The surface this antibody covered was an acidic stretch of strand and a neighbouring helix on a SecDF P1 head subdomain domain-containing protein from Pelagibacterium. The binder was an Fv, with its heavy chain (HC) and light chain (LC) each numbered sequentially, not by an antibody scheme. All structures and outcomes here were computed, and none was measured at the bench.

Target: MRKIVFSLVLGLWASMGFATASAAETLVLDIEEAAMAVDGQTGRPVLDIRLEAGSAKTFGDLTVRHLSEVLDVVLDGKILTSPRVQSPILEGSLRITGDFSEAEVEAMAERIASGATFEVRTGTP

Starting Fv: VH: EVQLVESGGGLVQPGGSLRLSCAASGFTISFGGMHWVRQAPGKGLEWVASIYPGYGSTSYADSVKGRFTISADTSKNTAYLQMNSLRAEDTAVYYCARLFLRSGGKARMYWGQGTLVTVSS VL: DIQMTQSPSSLSASVGDRVTITCRASQSIGNFLAWYQQKPGKAPKLLIYSASNLESGVPSRFSGSRSGTDFTLTISSLQPEDFATYYCQQNGLLSSQILTFGQGTKVEIK

Predicted structure:
């Protein structure tokens, strides 16, 4: 089972009925540091990402605009995971979880450090 | 700004022990890896040890394995090198270092200023 | 283990000469290579990171390049302050868990 970095859902959206439909967006994120780690609760390999300050701000703003929406996390054109935004992410830290091996997570970090584009996409596929 | 400050170097007799510290600022050492590198007088640079706290792994050069222990205290944002059973050939300037895996092909290593360890009678 | 073979071990050159120093990795390391300058009694100074990126404050006469597993540091016109020892360094990824240095190249005045 793949884990969503943004997990936990509350059923509050019905009471916020004046929100405009969000436009589809693509946001390229600059990463200050990527690292492999082991999730303490699951024991599984994960990719930890700390965004560069400018990207932390723009990503934070994007998560506010797309609250309760699916966010595709994309590395080098390939969707890694598609979590639902359950709360704003304002600190610029992401943990990419899934059914990944250590080798797969290391390859993700290597591709990031080698110039692969890391981005998030909103709206429809 | 990224800074690494080594301390704990000094004069020690053969067979003695010494603990080096690397205080980090501008980043969190629990994220990624920390490294120790040394340079003996008139010699090249030699990797000594690495720790990845978030991954839970350590590694050592063969020349120090069994005698040196790398560790980290994430609450103090500090890495350590415990050096036991010191020998004359361990005399060197010891540096700590950190690799940042940044996007855009911009991976970069930062270094401290170094601390001198002299193993002599 | 990745080995870094640096050549030459020393060279003599005159001010104004073009100097090249090479470093070969025993296996692919992508662009994860740095070049350092070290003068006697000083810590190594970063010149080039990620194979070809010039560190801030380093003169433009320094450049780095890669062809496969072969890496080159070039000084286009040697200056008096460039007489030093130069090291290449493989920036290990997490999976390697080690750092590997070339043996160094001493650049001396002719």
């Amino acid at each position: 089972m793949r884990k969503i970095v943004f997990s936990l859902v509350l059923g509050l959206w019905a009471s916020m009925g004046f929100a405009t439909a969000s436009a589809a967006e693509t946001l390229v994120l600059d990463i200050e540091e990527a690292a492999m780690a082991v999730d303490g609760q699951t024991g599984r390999p994960v990719l930890d990402i700390r965004l560069e300050a400018g990207s932390a701000k723009t990503f934070g703003d994007l998560t506010v605009r797309h609250l309760s929406e699916v966010l595709d996390v994309v590395l080098d054109g390939k969707i890694l995971t598609s979590p639902r935004v359950q709360s704003p992410i304002l600190e610029g830290s992401l943990r990419i979880t899934g059914d990944f091996s250590e080798a797969e997570v290391e390859a993700m970090a290597e591709r990031i450090a080698s110039g692969a584009t890391f981005e998030v996409r909103t709206g429809t596929p | 700004e990224v800074q690494l400050v080594e301390s704990g170097g000094g004069l020690v007799q053969p067979g003695g022990s010494l603990r080096l510290s690397c205080a980090a600022s501008g980043f969190t050492i629990s994220f990624g890896g920390m490294h120790w590198v040394r340079q003996a007088p008139g010699k090249g640079l030699e990797w000594v040890a690495s720790i990845y706290p978030g991954y839970g792994s350590t590694s050592y050069a063969d020349s120090v394995k069994g005698r040196f222990t790398i560790s980290a205290d994430t609450s103090k944002n500090t890495a350590y090198l415990q050096m036991n059973s010191l020998r004359a050939e361990d005399t060197a300037v010891y540096y700590c270092a950190r690799l940042f895996l940044r996007s855009g092909g911009k991976a970069r290593m930062y270094w401290g200023q170094g601390t001198l360890v002299t193993v002599s009678s | 283990d990745i080995q870094m073979t640096q050549s030459p071990s020393s060279l003599s050159a005159s001010v104004g000469d073009r100097v090249t120093i090479t470093c070969r990795a025993s296996q692919s390391i992508g662009n994860f290579l740095a070049w350092y300058q070290q003068k006697p009694g000083k810590a190594p100074k970063l010149l080039i990171y990620s194979a070809s990126n010039l560190e801030s404050g380093v003169p433009s006469r320094f450049s780095g390049s890669r062809s496969g597993t072969d890496f080159t540091l070039t000084i286009s016109s040697l200056q008096p302050e460039d007489f030093a020892t130069y090291y290449c360094q493989q920036n290990g990824l997490l999976s390697s868990q080690i750092l590997t240095f070339g043996q160094g190249t001493k650049v001396e005045i002719k």

In the starting model, HC CDR3 ran along target residues Ile31 to Ala34, and HC CDR2 met the same strand near Val38. HC Phe31 lay across this strand and the one holding target Asp48 to Arg50, while LC CDR1 touched the helix. Each trial was compared with the template, meaning the best design up to that point.

## Trial 1: HC position 54

HC p.Gly54Phe was predicted to bind far more weakly. The glycine in CDR2 had made a backbone hydrogen bond with target Val38, whereas the variant could not be placed reliably. Backbones that close together probably left no room for a phenyl ring.

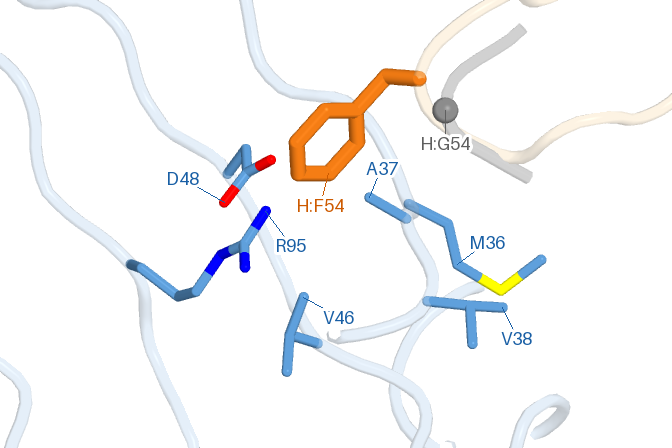
HC p.Gly54Phe overlaid on the earlier pose near target Met36, Ala37 and Val38, with the old side chain gray, the new one orange and target residues blue. Only one of the repeated predictions is pictured each time, with dashes for its possible hydrogen bonds; the text goes by what most predictions agree on, which may be fewer bonds.

## Trial 2: HC position 102

With HC p.Arg102Glu, predicted affinity was much lower. The arginine had lain against target Glu32 and formed a salt bridge with it. No dependable binding mode emerged for the glutamate, plausibly because attraction had become repulsion.

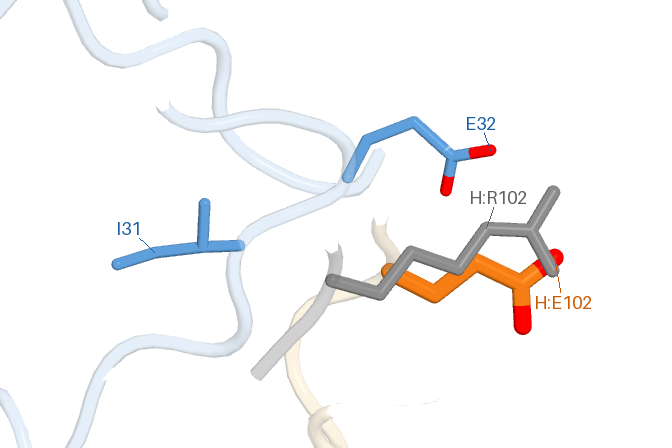
HC p.Arg102Glu overlaid on the earlier pose beside target Ile31 and Glu32.

## Trial 3: LC position 32

LC p.Phe32Leu outperformed the template in silico and was carried forward. Phenylalanine had touched both Glu110 and Ala113 on the target helix, while leucine kept only Ala113. A smaller hydrophobic side chain may have fitted the helix more comfortably, though the contacts alone did not explain the gain.

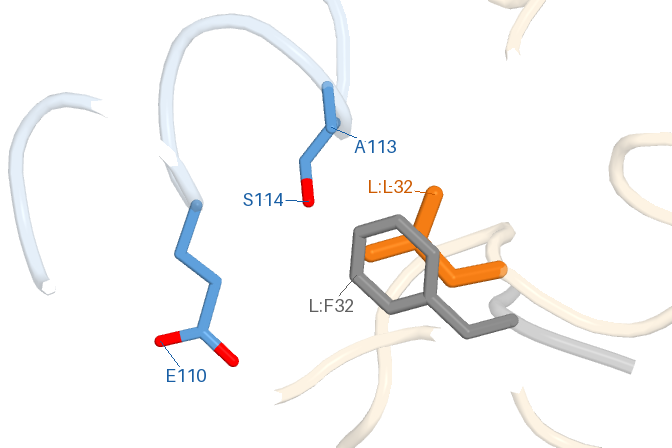
LC p.Phe32Leu near target Glu110, Ala113 and Ser114.

## Trial 4: HC position 101

HC p.Leu101His was a far poorer predicted binder. The leucine's backbone had been hydrogen bonded to target Ala34, and with histidine the docking became uncertain. A rigid, polar ring likely suited this alanine-lined spot between strand and helix badly.

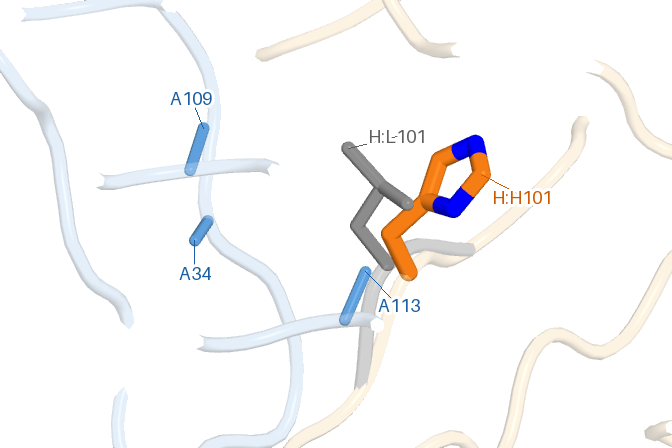
HC p.Leu101His with target Ala34, Ala109 and Ala113.

## Trial 5: HC position 98

HC p.Arg98Lys was predicted to bind more tightly, so it joined the template. Both residues formed a salt bridge with target Glu33, and LC Leu93 actually lost its packing against target Glu110. Lysine's compact charged tip may have been easier to accommodate, but no new contact accounted for the result.

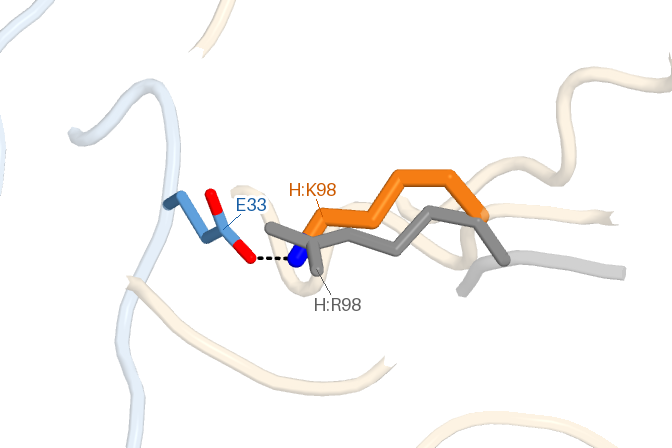
HC p.Arg98Lys beside target Glu33.

## Trial 6: HC positions 55 and 103

Together, HC p.Tyr55Met and HC p.Ser103Phe underperformed badly in silico. The tyrosine had covered target Met36, Ala37, Val38 and Glu102, hydrogen bonding to the glutamate. The serine had nestled against target Ile31 and hydrogen bonded to its backbone. The double mutant gave no trustworthy pose, and this trial could not apportion the blame.

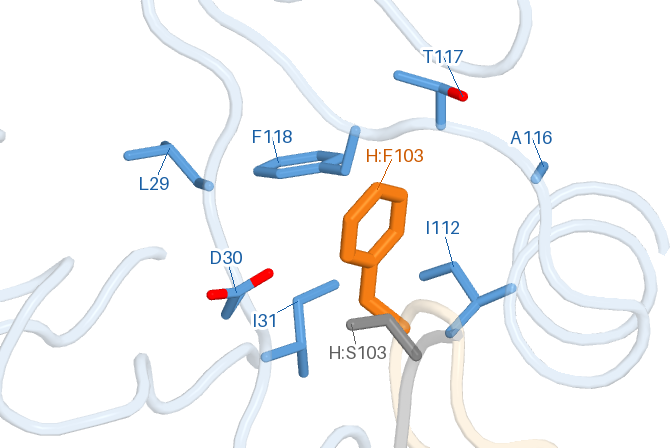
HC p.Ser103Phe among target Leu29, Asp30, Ile31, Ile112 and Phe118.

## Trial 7: HC position 100

HC p.Phe100Tyr was predicted to bind much worse. Either ring rested on target Glu33, and HC Leu101 even gained packing against target Ala34, so the contacts offered no clear cause. One possibility was that the added hydroxyl was costly to bury without a good partner.

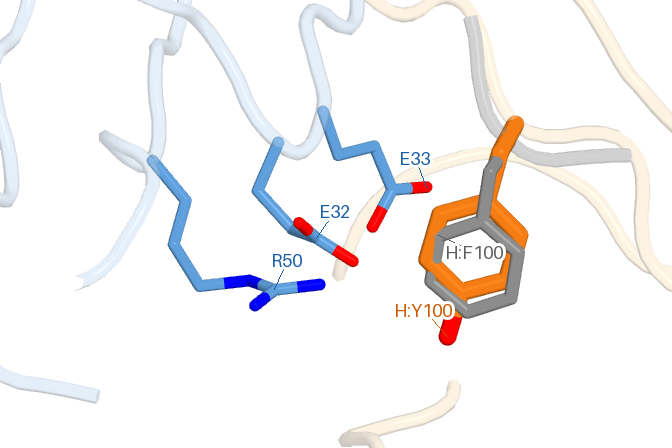
HC p.Phe100Tyr near target Glu32, Glu33 and Arg50.

## Trial 8: HC position 54

HC p.Gly54Ala left predicted affinity about the same, and the template kept glycine. Alanine preserved the backbone bond to target Val38 and added contact with Ala37, while LC Ser95 lost a backbone hydrogen bond to target Glu106. The site apparently had room for a methyl group, though not for the ring of trial 1.

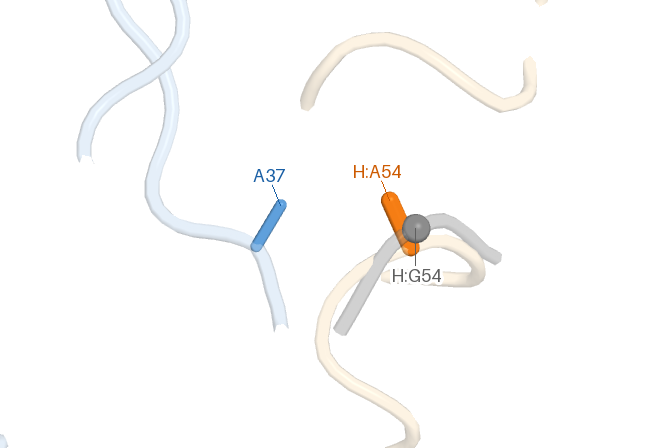
HC p.Gly54Ala next to target Ala37.

## Trial 9: HC position 55

HC p.Tyr55Phe was predicted to bind about as well as the template and was not adopted. The hydrogen bond to target Glu102 disappeared, but the ring still covered Met36, Ala37, Val38 and Glu102. This suggested that packing mattered more here than the hydroxyl.

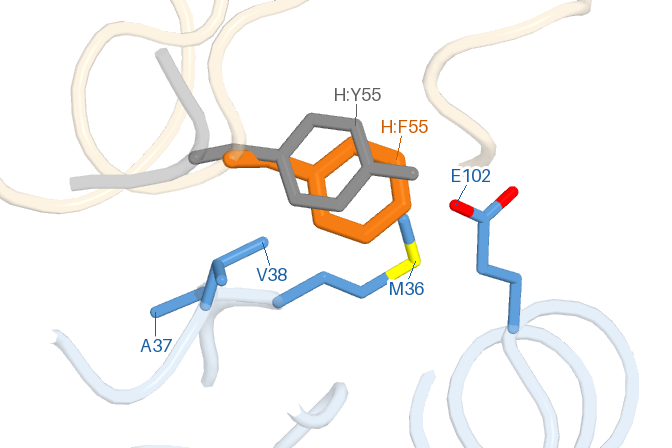
HC p.Tyr55Phe against target Met36, Ala37, Val38 and Glu102.

## Trial 10: HC positions 55 and 98

Combining HC p.Tyr55Met with HC p.Lys98Arg gave a poorer predicted binder. Methionine touched target Met36 and Ala37 but no longer reached Val38 or Glu102, and arginine kept the Glu33 salt bridge. Packing was gained by HC Leu101 on target Ala34 and by LC Leu93 on target Glu110. Either losing the ring or undoing trial 5 could have hurt. Since Met55 allowed a pose here, Phe103 became the likelier culprit in trial 6.

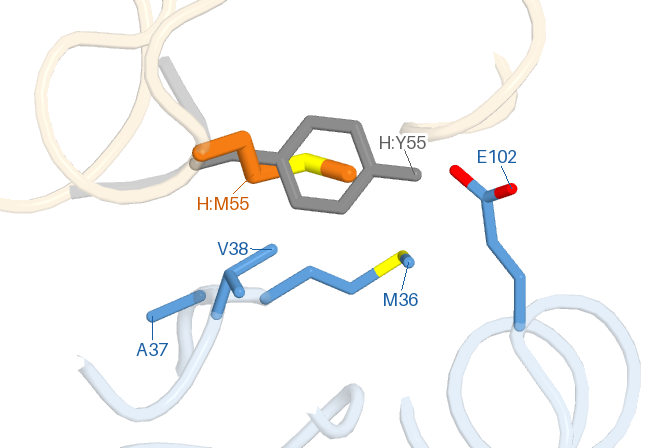
HC p.Tyr55Met with target Met36, Ala37, Val38 and Glu102.

## Trial 11: HC position 106 and LC position 30

HC p.Lys106Arg plus LC p.Gly30Leu gave higher predicted affinity, and both entered the template. Neither original residue had touched the target consistently. Now the arginine formed a salt bridge with target Glu52, and the leucine lay against target Glu110 and Ser114.

Nearby, LC Asn31 settled against target Ser114 and hydrogen bonded to its backbone, and LC Leu32 reached target Glu110, although LC Ser95 lost its bond to target Glu106. The added charge pair and fuller helix coverage were both plausible contributors, but neither mutation was tested alone.

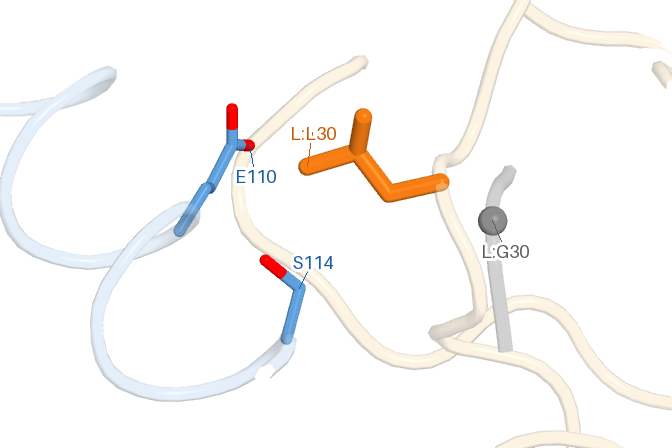
LC p.Gly30Leu beside target Glu110 and Ser114.

## Trial 12: HC position 103

Predicted affinity was far lower with HC p.Ser103Arg. Arginine retained the backbone pairing with target Ile31 but lost serine's side-chain hydrogen bond and packing there, leaning on target Asp30 instead. New contact between HC Phe31 and target Ala34 did not compensate. Consistent with trial 6, the position seemed to need a small residue, even with acidic neighbours on offer.

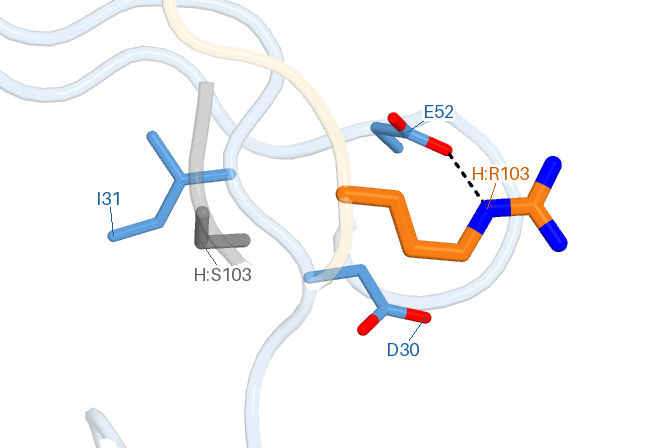
HC p.Ser103Arg near target Asp30, Ile31 and Glu52, with the old binder overlaid on the new pose.

## Trial 13: HC positions 33 and 52

The variant carrying HC p.Gly33Ala and HC p.Tyr52Arg was predicted to bind more weakly. Glycine had only grazed target Glu33, and the tyrosine and both replacements made no lasting target contact. HC Phe31 gained packing against target Ala34. The cost may have been indirect, through loop shape, and could not be assigned to either mutation.

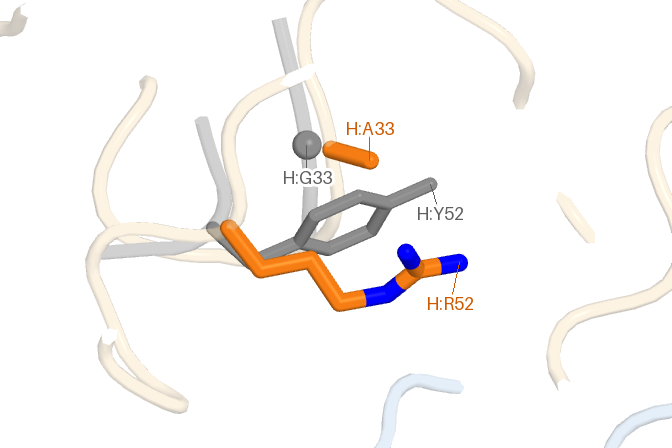
HC p.Tyr52Arg and HC p.Gly33Ala, with no target residue close enough to draw.

## Trial 14: HC positions 54 and 98

HC p.Gly54Ala with HC p.Lys98Arg underperformed in silico. The backbone bond to target Val38 and the salt bridge to Glu33 both survived, but LC Leu94 lost its packing and backbone hydrogen bond with target Glu110. Alanine had been neutral on an earlier template, so suspicion fell mainly on the arginine.

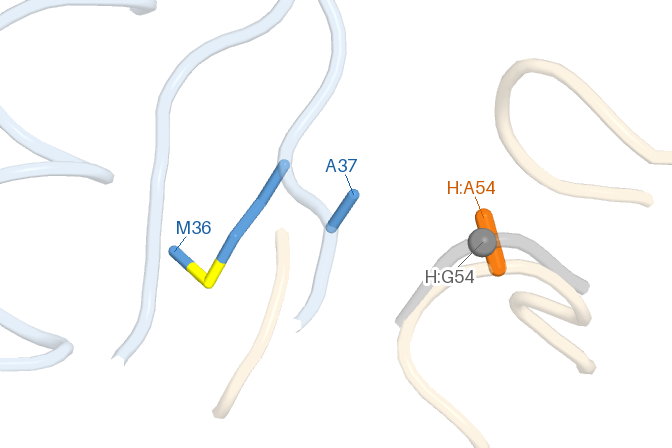
HC p.Gly54Ala near target Met36 and Ala37.

## Trial 15: HC positions 98 and 100

Pairing HC p.Lys98Arg with HC p.Phe100Val produced a design predicted to bind worse. Valine still touched target Glu33, and HC Arg102 gained a hydrogen bond to the backbone of target Glu32. Arginine at 98 kept its salt bridge but also sat near the like charge of target Arg50. That repulsion or valine's smaller surface could have been responsible.

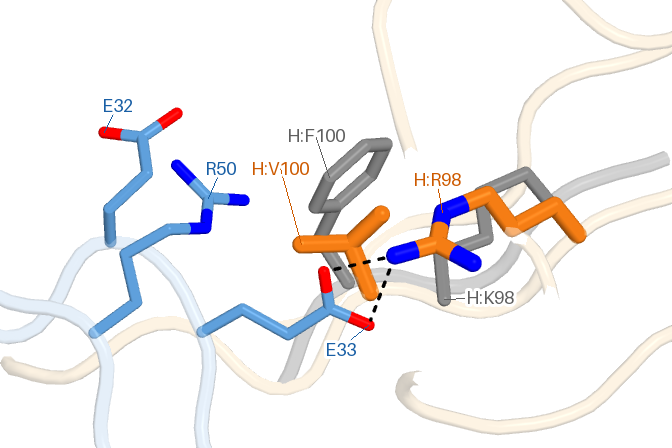
HC p.Phe100Val and HC p.Lys98Arg with target Glu32, Glu33 and Arg50.

## The resulting design

The best design was the template from trial 11, carrying HC p.Arg98Lys, HC p.Lys106Arg, LC p.Gly30Leu and LC p.Phe32Leu. It was predicted to bind far more tightly than the starting Fv, with a confidently modelled interface.

Final Fv: VH: EVQLVESGGGLVQPGGSLRLSCAASGFTISFGGMHWVRQAPGKGLEWVASIYPGYGSTSYADSVKGRFTISADTSKNTAYLQMNSLRAEDTAVYYCAKLFLRSGGRARMYWGQGTLVTVSS VL: DIQMTQSPSSLSASVGDRVTITCRASQSILNLLAWYQQKPGKAPKLLIYSASNLESGVPSRFSGSRSGTDFTLTISSLQPEDFATYYCQQNGLLSSQILTFGQGTKVEIK

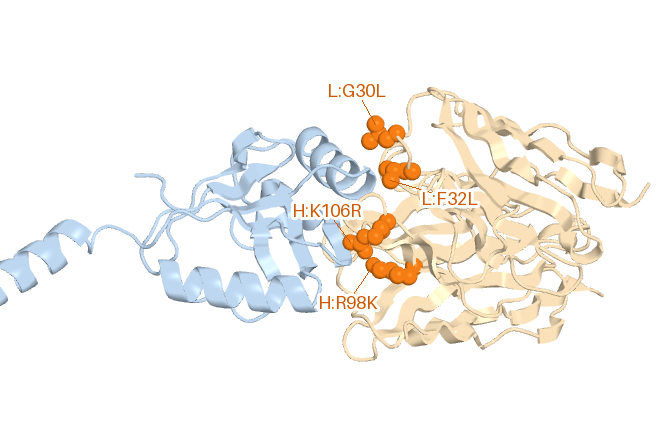
The whole final complex, with the target pale blue, the binder pale orange and side chains that differ from the start as orange spheres.

## What the target wanted

The predictions favoured positive charges facing the target's glutamates: HC Arg102 at Glu32, lysine over arginine at HC 98 for Glu33, and HC Arg106 at Glu52. Backbone bonds along the target strand were best served by a small serine at HC 103, leucine at HC 101, and glycine or alanine at HC 54.

For packing, the models favoured tyrosine or phenylalanine at HC 55 and phenylalanine at HC 100. HC Phe31 lay across the strands but was never varied. On the helix they favoured LC Leu32 and, as tested alongside HC Arg106, LC Leu30, supported by LC Asn31, Leu93 and Leu94.

They argued against bulk at HC 54 or 103, an acid at HC 102, histidine at HC 101 and tyrosine at HC 100.